Side-chain variants of a nanobody designed against a Bacteroidota hemoglobin

The starting design is a 120-residue nanobody (VHH) modelled on a mostly helical surface of a hemoglobin from Bacteroidota. Its CDR2 and CDR3 loops lie against the helices, while its framework meets an adjoining target loop.

Target sequence, possibly one domain of the protein: MEEIMKVLNYQPADVLDRYIDHPVSGMNQFFVDHPLHKSRAKLWELFQGWMHLASEPPDGEEMKDMLFFYNRLIEMMNLCYVLTQKNKKV

Starting binder sequence: EVQLLESGGGEVQPGGSLRLSCAASGFTVSDYVMSWYRQAPGKQREWVSVIWTDGNTIYAESVKGRFTISRDNAKNTLYLQMSSLRAEDTAVYYCARLGLDELGIASLSWGQGTLVTVKP

Predicted complex (target, then binder):
Amino acid sequence: MEEIMKVLNYQPADVLDRYIDHPVSGMNQFFVDHPLHKSRAKLWELFQGWMHLASEPPDGEEMKDMLFFYNRLIEMMNLCYVLTQKNKKV
Amino acid sequence: EVQLLESGGGEVQPGGSLRLSCAASGFTVSDYVMSWYRQAPGKQREWVSVIWTDGNTIYAESVKGRFTISRDNAKNTLYLQMSSLRAEDTAVYYCARLGLDELGIASLSWGQGTLVTVKP
Repeated sequence: MEEIMKVLNYQPADVLDRYIDHPVSGMNQFFVDHPLHKSRAKLWELFQGWMHLASEPPDGEEMKDMLFFYNRLIEMMNLCYVLTQKNKKV
Repeated sequence: EVQLLESGGGEVQPGGSLRLSCAASGFTVSDYVMSWYRQAPGKQREWVSVIWTDGNTIYAESVKGRFTISRDNAKNTLYLQMSSLRAEDTAVYYCARLGLDELGIASLSWGQGTLVTVKP
């Protein structure tokens, strides 16, 4: 447990402390609070917000990097959701 | 089928104007984030302008005040009005749609491009 806290490089919080030994339960609670479709829509809104707040448009390389990262977050979120569903089949 | 067909390119003198068109089919342009990119010979494709679904627009610094992105929902067409053209604007211009698949993955769909040549 302490080793995971060191890897996370943060001060413990109530939510993480509850789920550190049962991380899939924490992921499931996230999707209860933030349904998958709504979560993906919010991430898209944050990406658009990043583009709107720039006083200068990002250059092509910065745009490519941010879009790549956005897609990686979506993929991770989808995989976390799949993982929570596989555990429910048991 | 998503299809994007650019037109309106050609040769123009410095300081001249052109309007590029992108006729879209298989989707409604106002429902998507739409953009223009350009690629000069031997260079990387660079971002030019974006119009968001809410109609907000942003521009690359190199074209601010000279180019205007717009759309005509009745014709399902995206436009790029170019003015005060310079030699460095010479490039193939591409229309692009930023779409999401059913898993939320974003991708760009491209047209064939239209060549703009600003004579020296």

Residues are numbered sequentially along each chain, not by an antibody scheme. In the binder's CDR3, L98 and L100 rest on target W44, and the backbone from E102 to A106 forms hydrogen bonds with target R40, Y70, N71 and N78. Binder W52, in CDR2, covers target Q48, M51 and H52. In the framework, W47 lies on target P57, and K64 forms a salt bridge with target E56, which is also near the like charge of binder E61.

All structures here are predicted, and every effect on binding is a computational judgement drawn from a model's rating of the interface, not a measurement. Each step makes a swap in the template, the best binder up to that point.

The first step is A106->H in CDR3. The alanine sits against target Y70, and its backbone hydrogen-bonds to target N71. The variant ranks lower than the starting design, which remains the template. The model cannot place the altered binder reliably, so its contacts are unknown. An imidazole ring may be too large for a spot where the backbone runs so close to the helix.

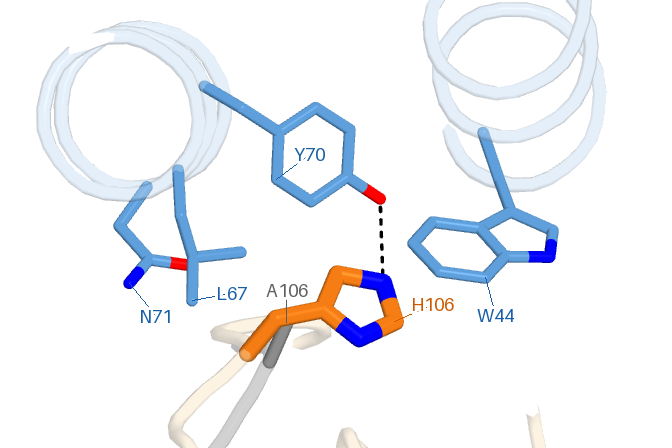
Binder swap A106->H beside target W44, L67, Y70 and N71, with the old side chain in gray, the new one in orange and target residues in blue. Throughout, dashed lines are the polar contacts of just the one model drawn; a bond that most other predictions lack is treated as absent in the text.

G104->E alters the same stretch, at a glycine whose backbone hydrogen-bonds to target Y70. Computed binding goes down, and no dependable arrangement of the complex emerges. Glycine allows tight approaches and unusual backbone angles, and a charged side chain could interfere with either.

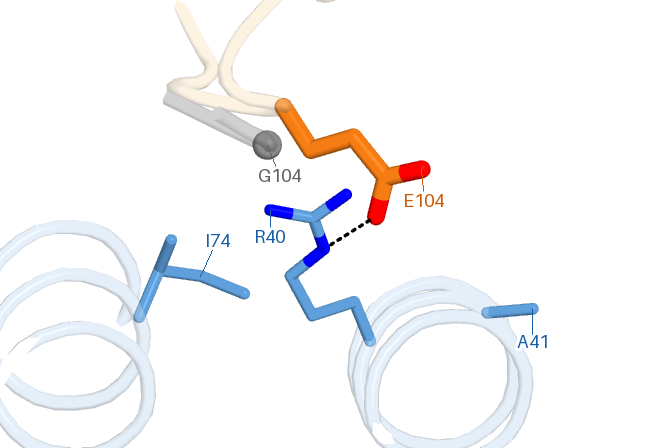
Binder swap G104->E, shown with target R40, A41 and I74.

Next, L98->R replaces a CDR3 leucine that lies against target W44 and L67. The result is inferior to the template by the score. Its placement is too uncertain to read contacts from, but a likely cost is bringing a charge onto an aromatic and aliphatic patch that offers little in exchange for lost water.

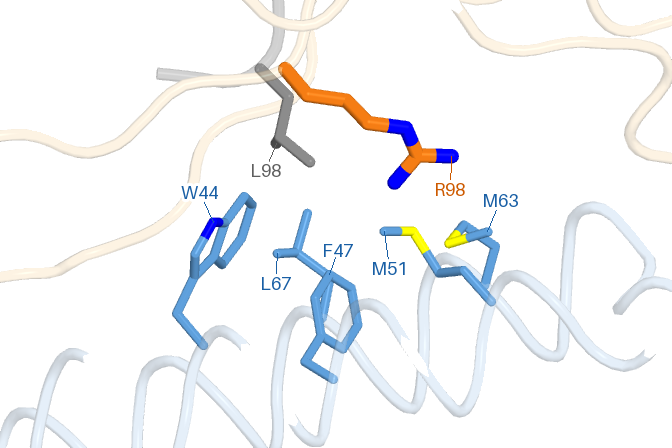
Binder swap L98->R among target W44, F47, M51, M63 and L67.

In CDR2, W52->F changes the ring that covers target Q48, M51 and H52. This swap is predicted to boost binding and enters the template. The phenylalanine keeps the same partners, and binder W47 gains a contact with target P58. The smaller ring apparently suffices for this patch and may let the framework settle closer to the target loop.

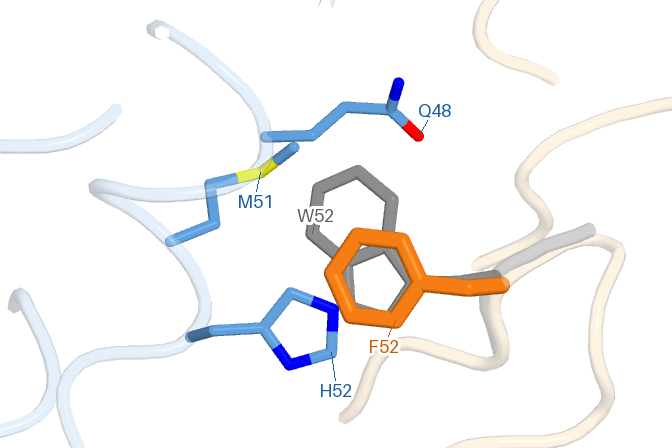
Binder swap W52->F against target Q48, M51 and H52.

V33->M lengthens a CDR1 residue that only grazes target W44 and Q48. The variant scores about level with the template and is not kept. Methionine reaches target W44, Q48 and M51, while binder L108 loses a contact it had with target L67. The gain in one place may be offset by the loss in the other.

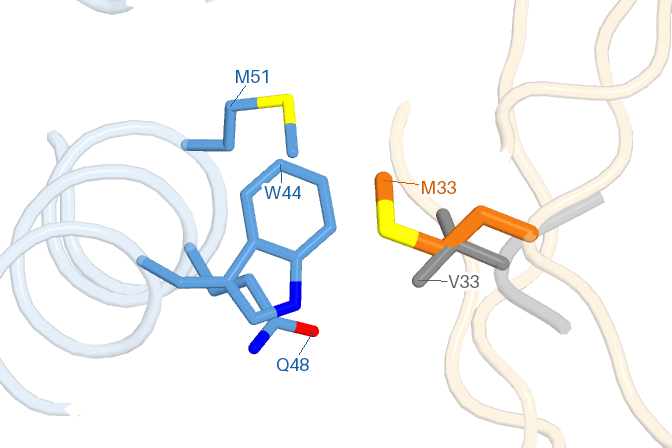
Binder swap V33->M with target W44, Q48 and M51.

T53->S removes a methyl group from a CDR2 residue that has no consistent partner on the target. Computed binding is essentially unchanged, and threonine stays. Serine finds no partner either, which suggests that the methyl matters little in this template.

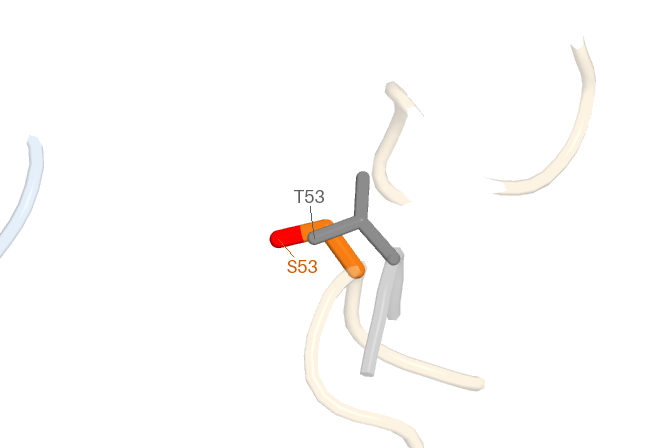
Binder swap T53->S, with no target residue near enough to be drawn.

L98->G strips away the CDR3 side chain that contacts target W44 and L67. This variant ranks far lower than the template, and the model finds no trustworthy way to dock it. Glycine would leave the nonpolar patch uncovered and might also loosen the loop. Together with the arginine result, this points to a need for hydrophobic bulk at binder position 98.

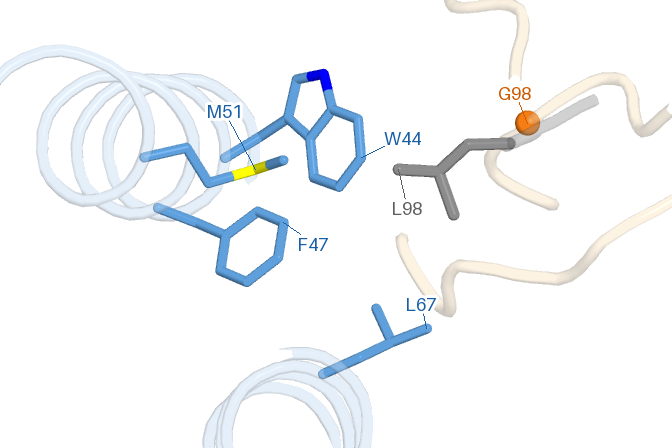
Binder swap L98->G among target W44, F47, M51 and L67.

Further along CDR3, L100->W puts an indole in place of a leucine resting on target W44 and Y70. The swap is predicted to diminish binding. The modelled complex is too uncertain to show where the ring goes. Aromatic neighbours can suit tryptophan, but there may be too little room here for so large and rigid a group.

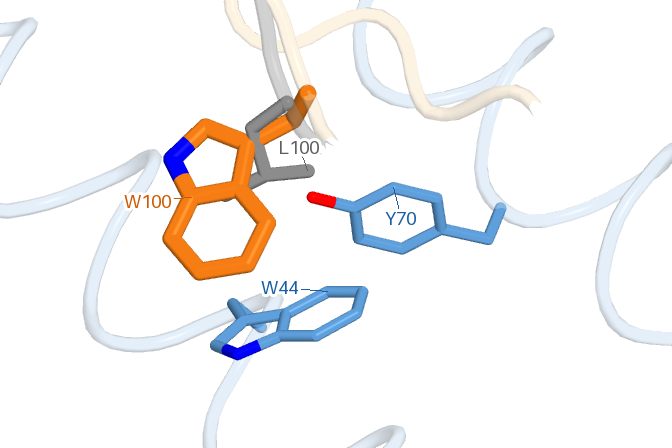
Binder swap L100->W next to target W44 and Y70.

I105->R introduces a positive charge at a CDR3 position lying across target I74 and E75. The two designs rank about equally, so the template keeps isoleucine. Arginine leans on the same residues, with no salt bridge to target E75 evident. Its long aliphatic stem probably stands in for the isoleucine.

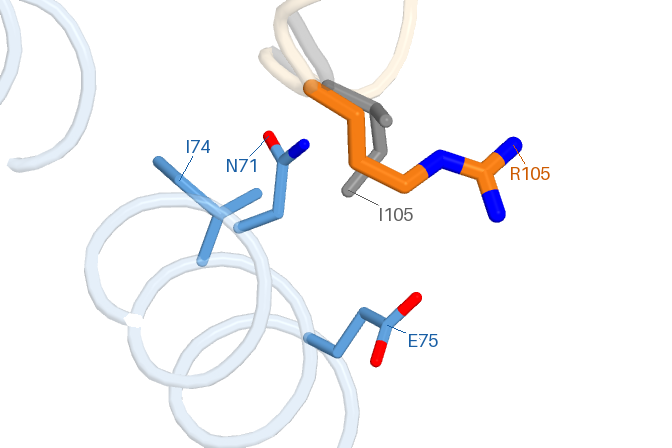
Binder swap I105->R alongside target N71, I74 and E75.

N56->G removes a CDR2 side chain that touches target H52 in the template. Computed binding holds about steady, and the swap is not carried forward. Glycine makes no lasting contact, so the asparagine seems to contribute little, perhaps because binder F52 already covers the same histidine.

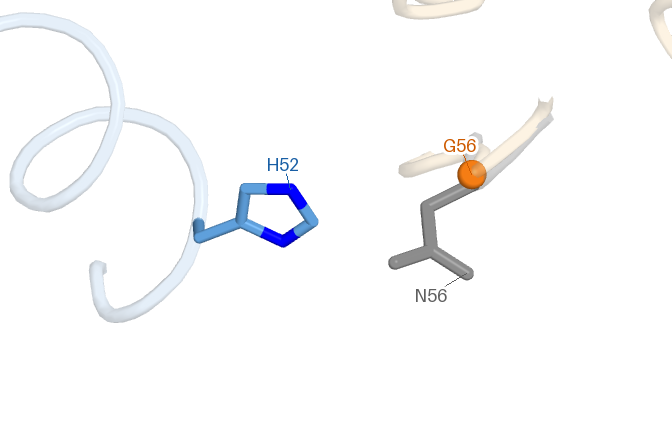
Binder swap N56->G near target H52.

L100->P returns to the CDR3 leucine on target W44 and Y70. The variant scores far above the template and takes its place. Proline keeps only the contact with target W44, but the interface shifts around it. Binder V33 now rests on target W44 and Q48, and the backbone of binder T53 hydrogen-bonds to target Q48. Meanwhile, binder I58 leaves target M51 and binder L108 leaves target L67. Proline is compact and restricts the backbone, so it may hold CDR3 in a shape that lets the other loops approach the helix, which bulky tryptophan would be unlikely to do.

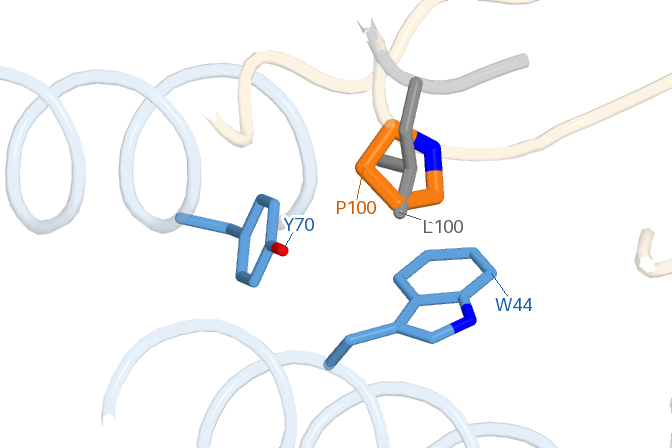
Binder swap L100->P next to target W44 and Y70.

V33->I adds a carbon to the CDR1 valine that now contacts target W44 and Q48. The score does not clearly separate the variant from the template, and valine is retained. Isoleucine has the same partners, and binder A106 picks up target W44. As with methionine, extra nonpolar bulk appears to be tolerated here without adding much.

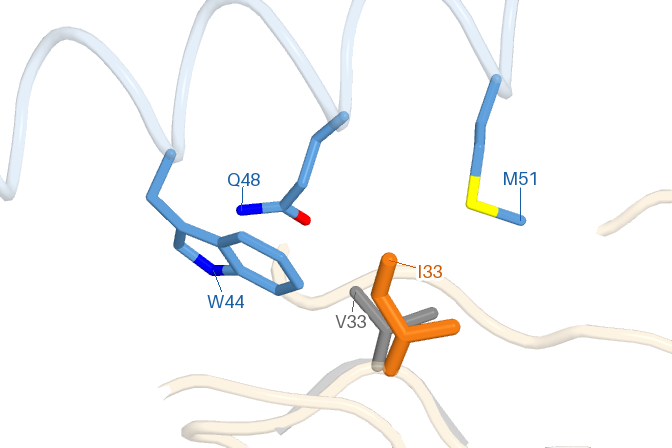
Binder swap V33->I with target W44, Q48 and M51.

Near the end of CDR3, L108->Y replaces a leucine that has no stable contact with the target in this template. The variant is superior by the score and becomes the template. Tyrosine reaches target L67, while binder V33 gains target M51 and binder A106 gains target W44. The longer, flat side chain plausibly spans a gap that leucine leaves open and helps seat the neighbouring residues.

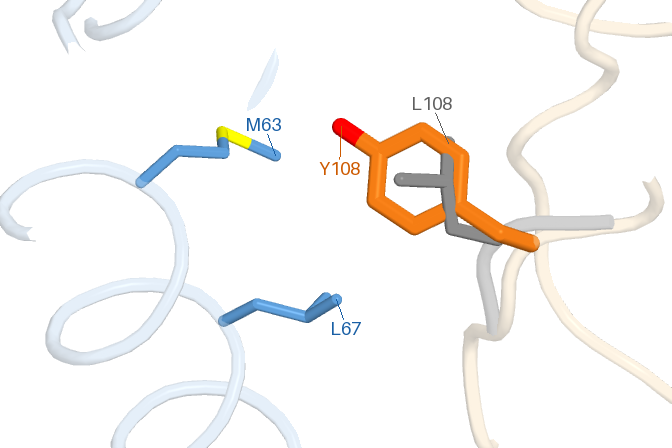
Binder swap L108->Y, shown with target M63 and L67.

G99->R adds a long, charged side chain between binder L98 and P100, where the glycine just brushes target W44. Computed binding goes down. Arginine finds no regular partner, and binder V33 loses its contacts with target W44, Q48 and M51. A side chain here may distort the turn or crowd CDR1 away from the helix.

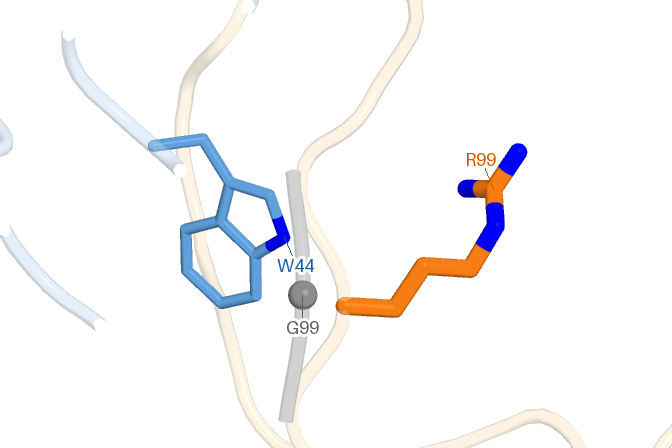
Binder swap G99->R beside target W44.

V50->T exchanges a methyl for a hydroxyl in a CDR2 residue that touches target P57. The variant ranks roughly even with the template, which stays as it is. Threonine does not maintain that contact, and the backbone hydrogen bonds from binder E102 to target R40 and from binder G104 to target Y70 also disappear. The contacts do not explain why these losses cost so little.

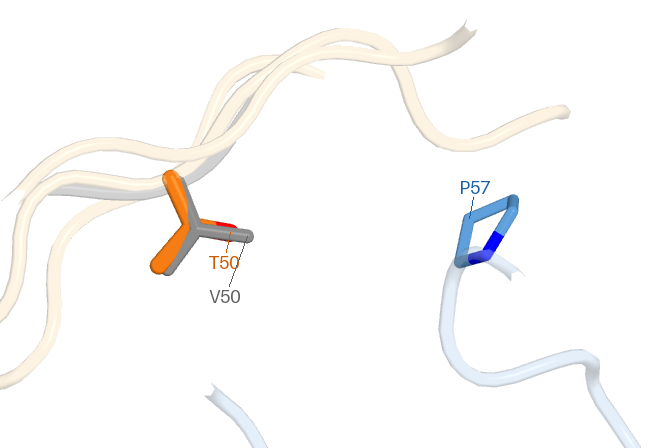
Binder swap V50->T near target P57.

I58->Y places an aromatic ring where a CDR2 isoleucine fits against S55 and P57 of the target loop. It scores below the template. Tyrosine merely skims target H52, while binder Y37 and the backbone of binder W47 engage target D59. Binder V33 loses target W44 and M51, and binder T53 loses its backbone hydrogen bond to target Q48. The larger ring seems to tip the binder toward the loop at the expense of the helix.

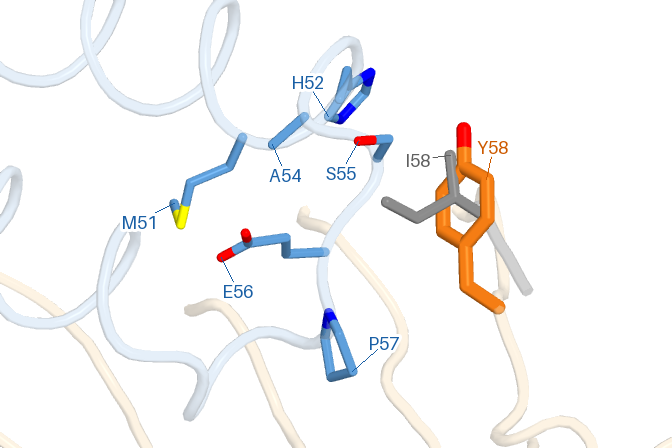
Binder swap I58->Y with target M51, H52, A54, S55, E56 and P57.

G99->D puts a short acidic side chain on the CDR3 glycine that lightly touches target W44. The swap is predicted to diminish binding sharply. Aspartate makes no consistent contact, and binder V33 comes away from target W44 and M51. Binder W47 trades target P57 for D59, and binder L98 gains target F47. Since both charges are disfavoured, the likely issue is lost glycine flexibility, lack of space or burial of any charge, and these variants cannot distinguish among them.

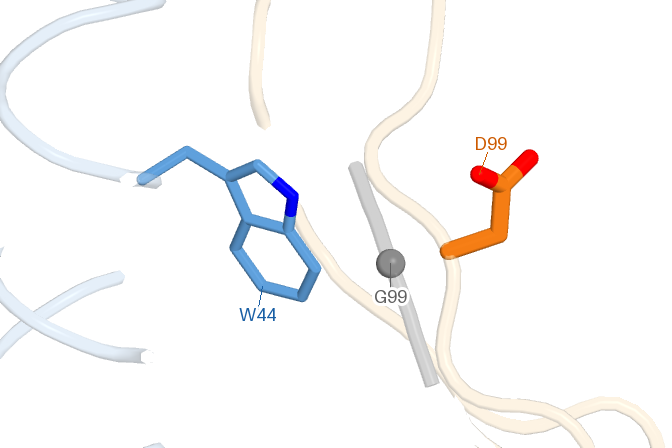
Binder swap G99->D beside target W44.

The best design overall is W52->F + L100->P + L108->Y. It ranks far higher than the starting design, and its interface is predicted with moderate confidence.

Final binder sequence: EVQLLESGGGEVQPGGSLRLSCAASGFTVSDYVMSWYRQAPGKQREWVSVIFTDGNTIYAESVKGRFTISRDNAKNTLYLQMSSLRAEDTAVYYCARLGPDELGIASYSWGQGTLVTVKP

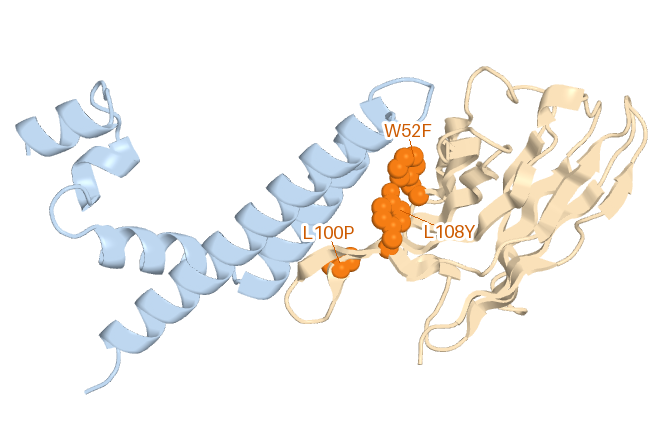
The whole final complex, with the target in pale blue, the binder in pale orange and the side chains that differ from the start as orange spheres.

The predictions favor a binder that covers the nonpolar surface around target W44, M51 and L67 with well-fitted side chains. In CDR3, that means hydrophobic leucine at 98, glycine at 99, compact proline at 100 and tyrosine at 108. Small residues at binder 104 and 106 suit the stretch whose backbone hydrogen-bonds to target R40, Y70, N71 and N78. Phenylalanine is preferred to tryptophan at binder 52, over target Q48, M51 and H52, while binder W47 and an aliphatic I58 meet the loop around target P57.

Binder positions 33, 50, 53, 56 and 105 accept the swaps tried with little change in computed binding. The predictions argue against arginine or glycine at binder 98, charged side chains at 99 and 104, and bulky aromatic rings at 58, 100 and 106.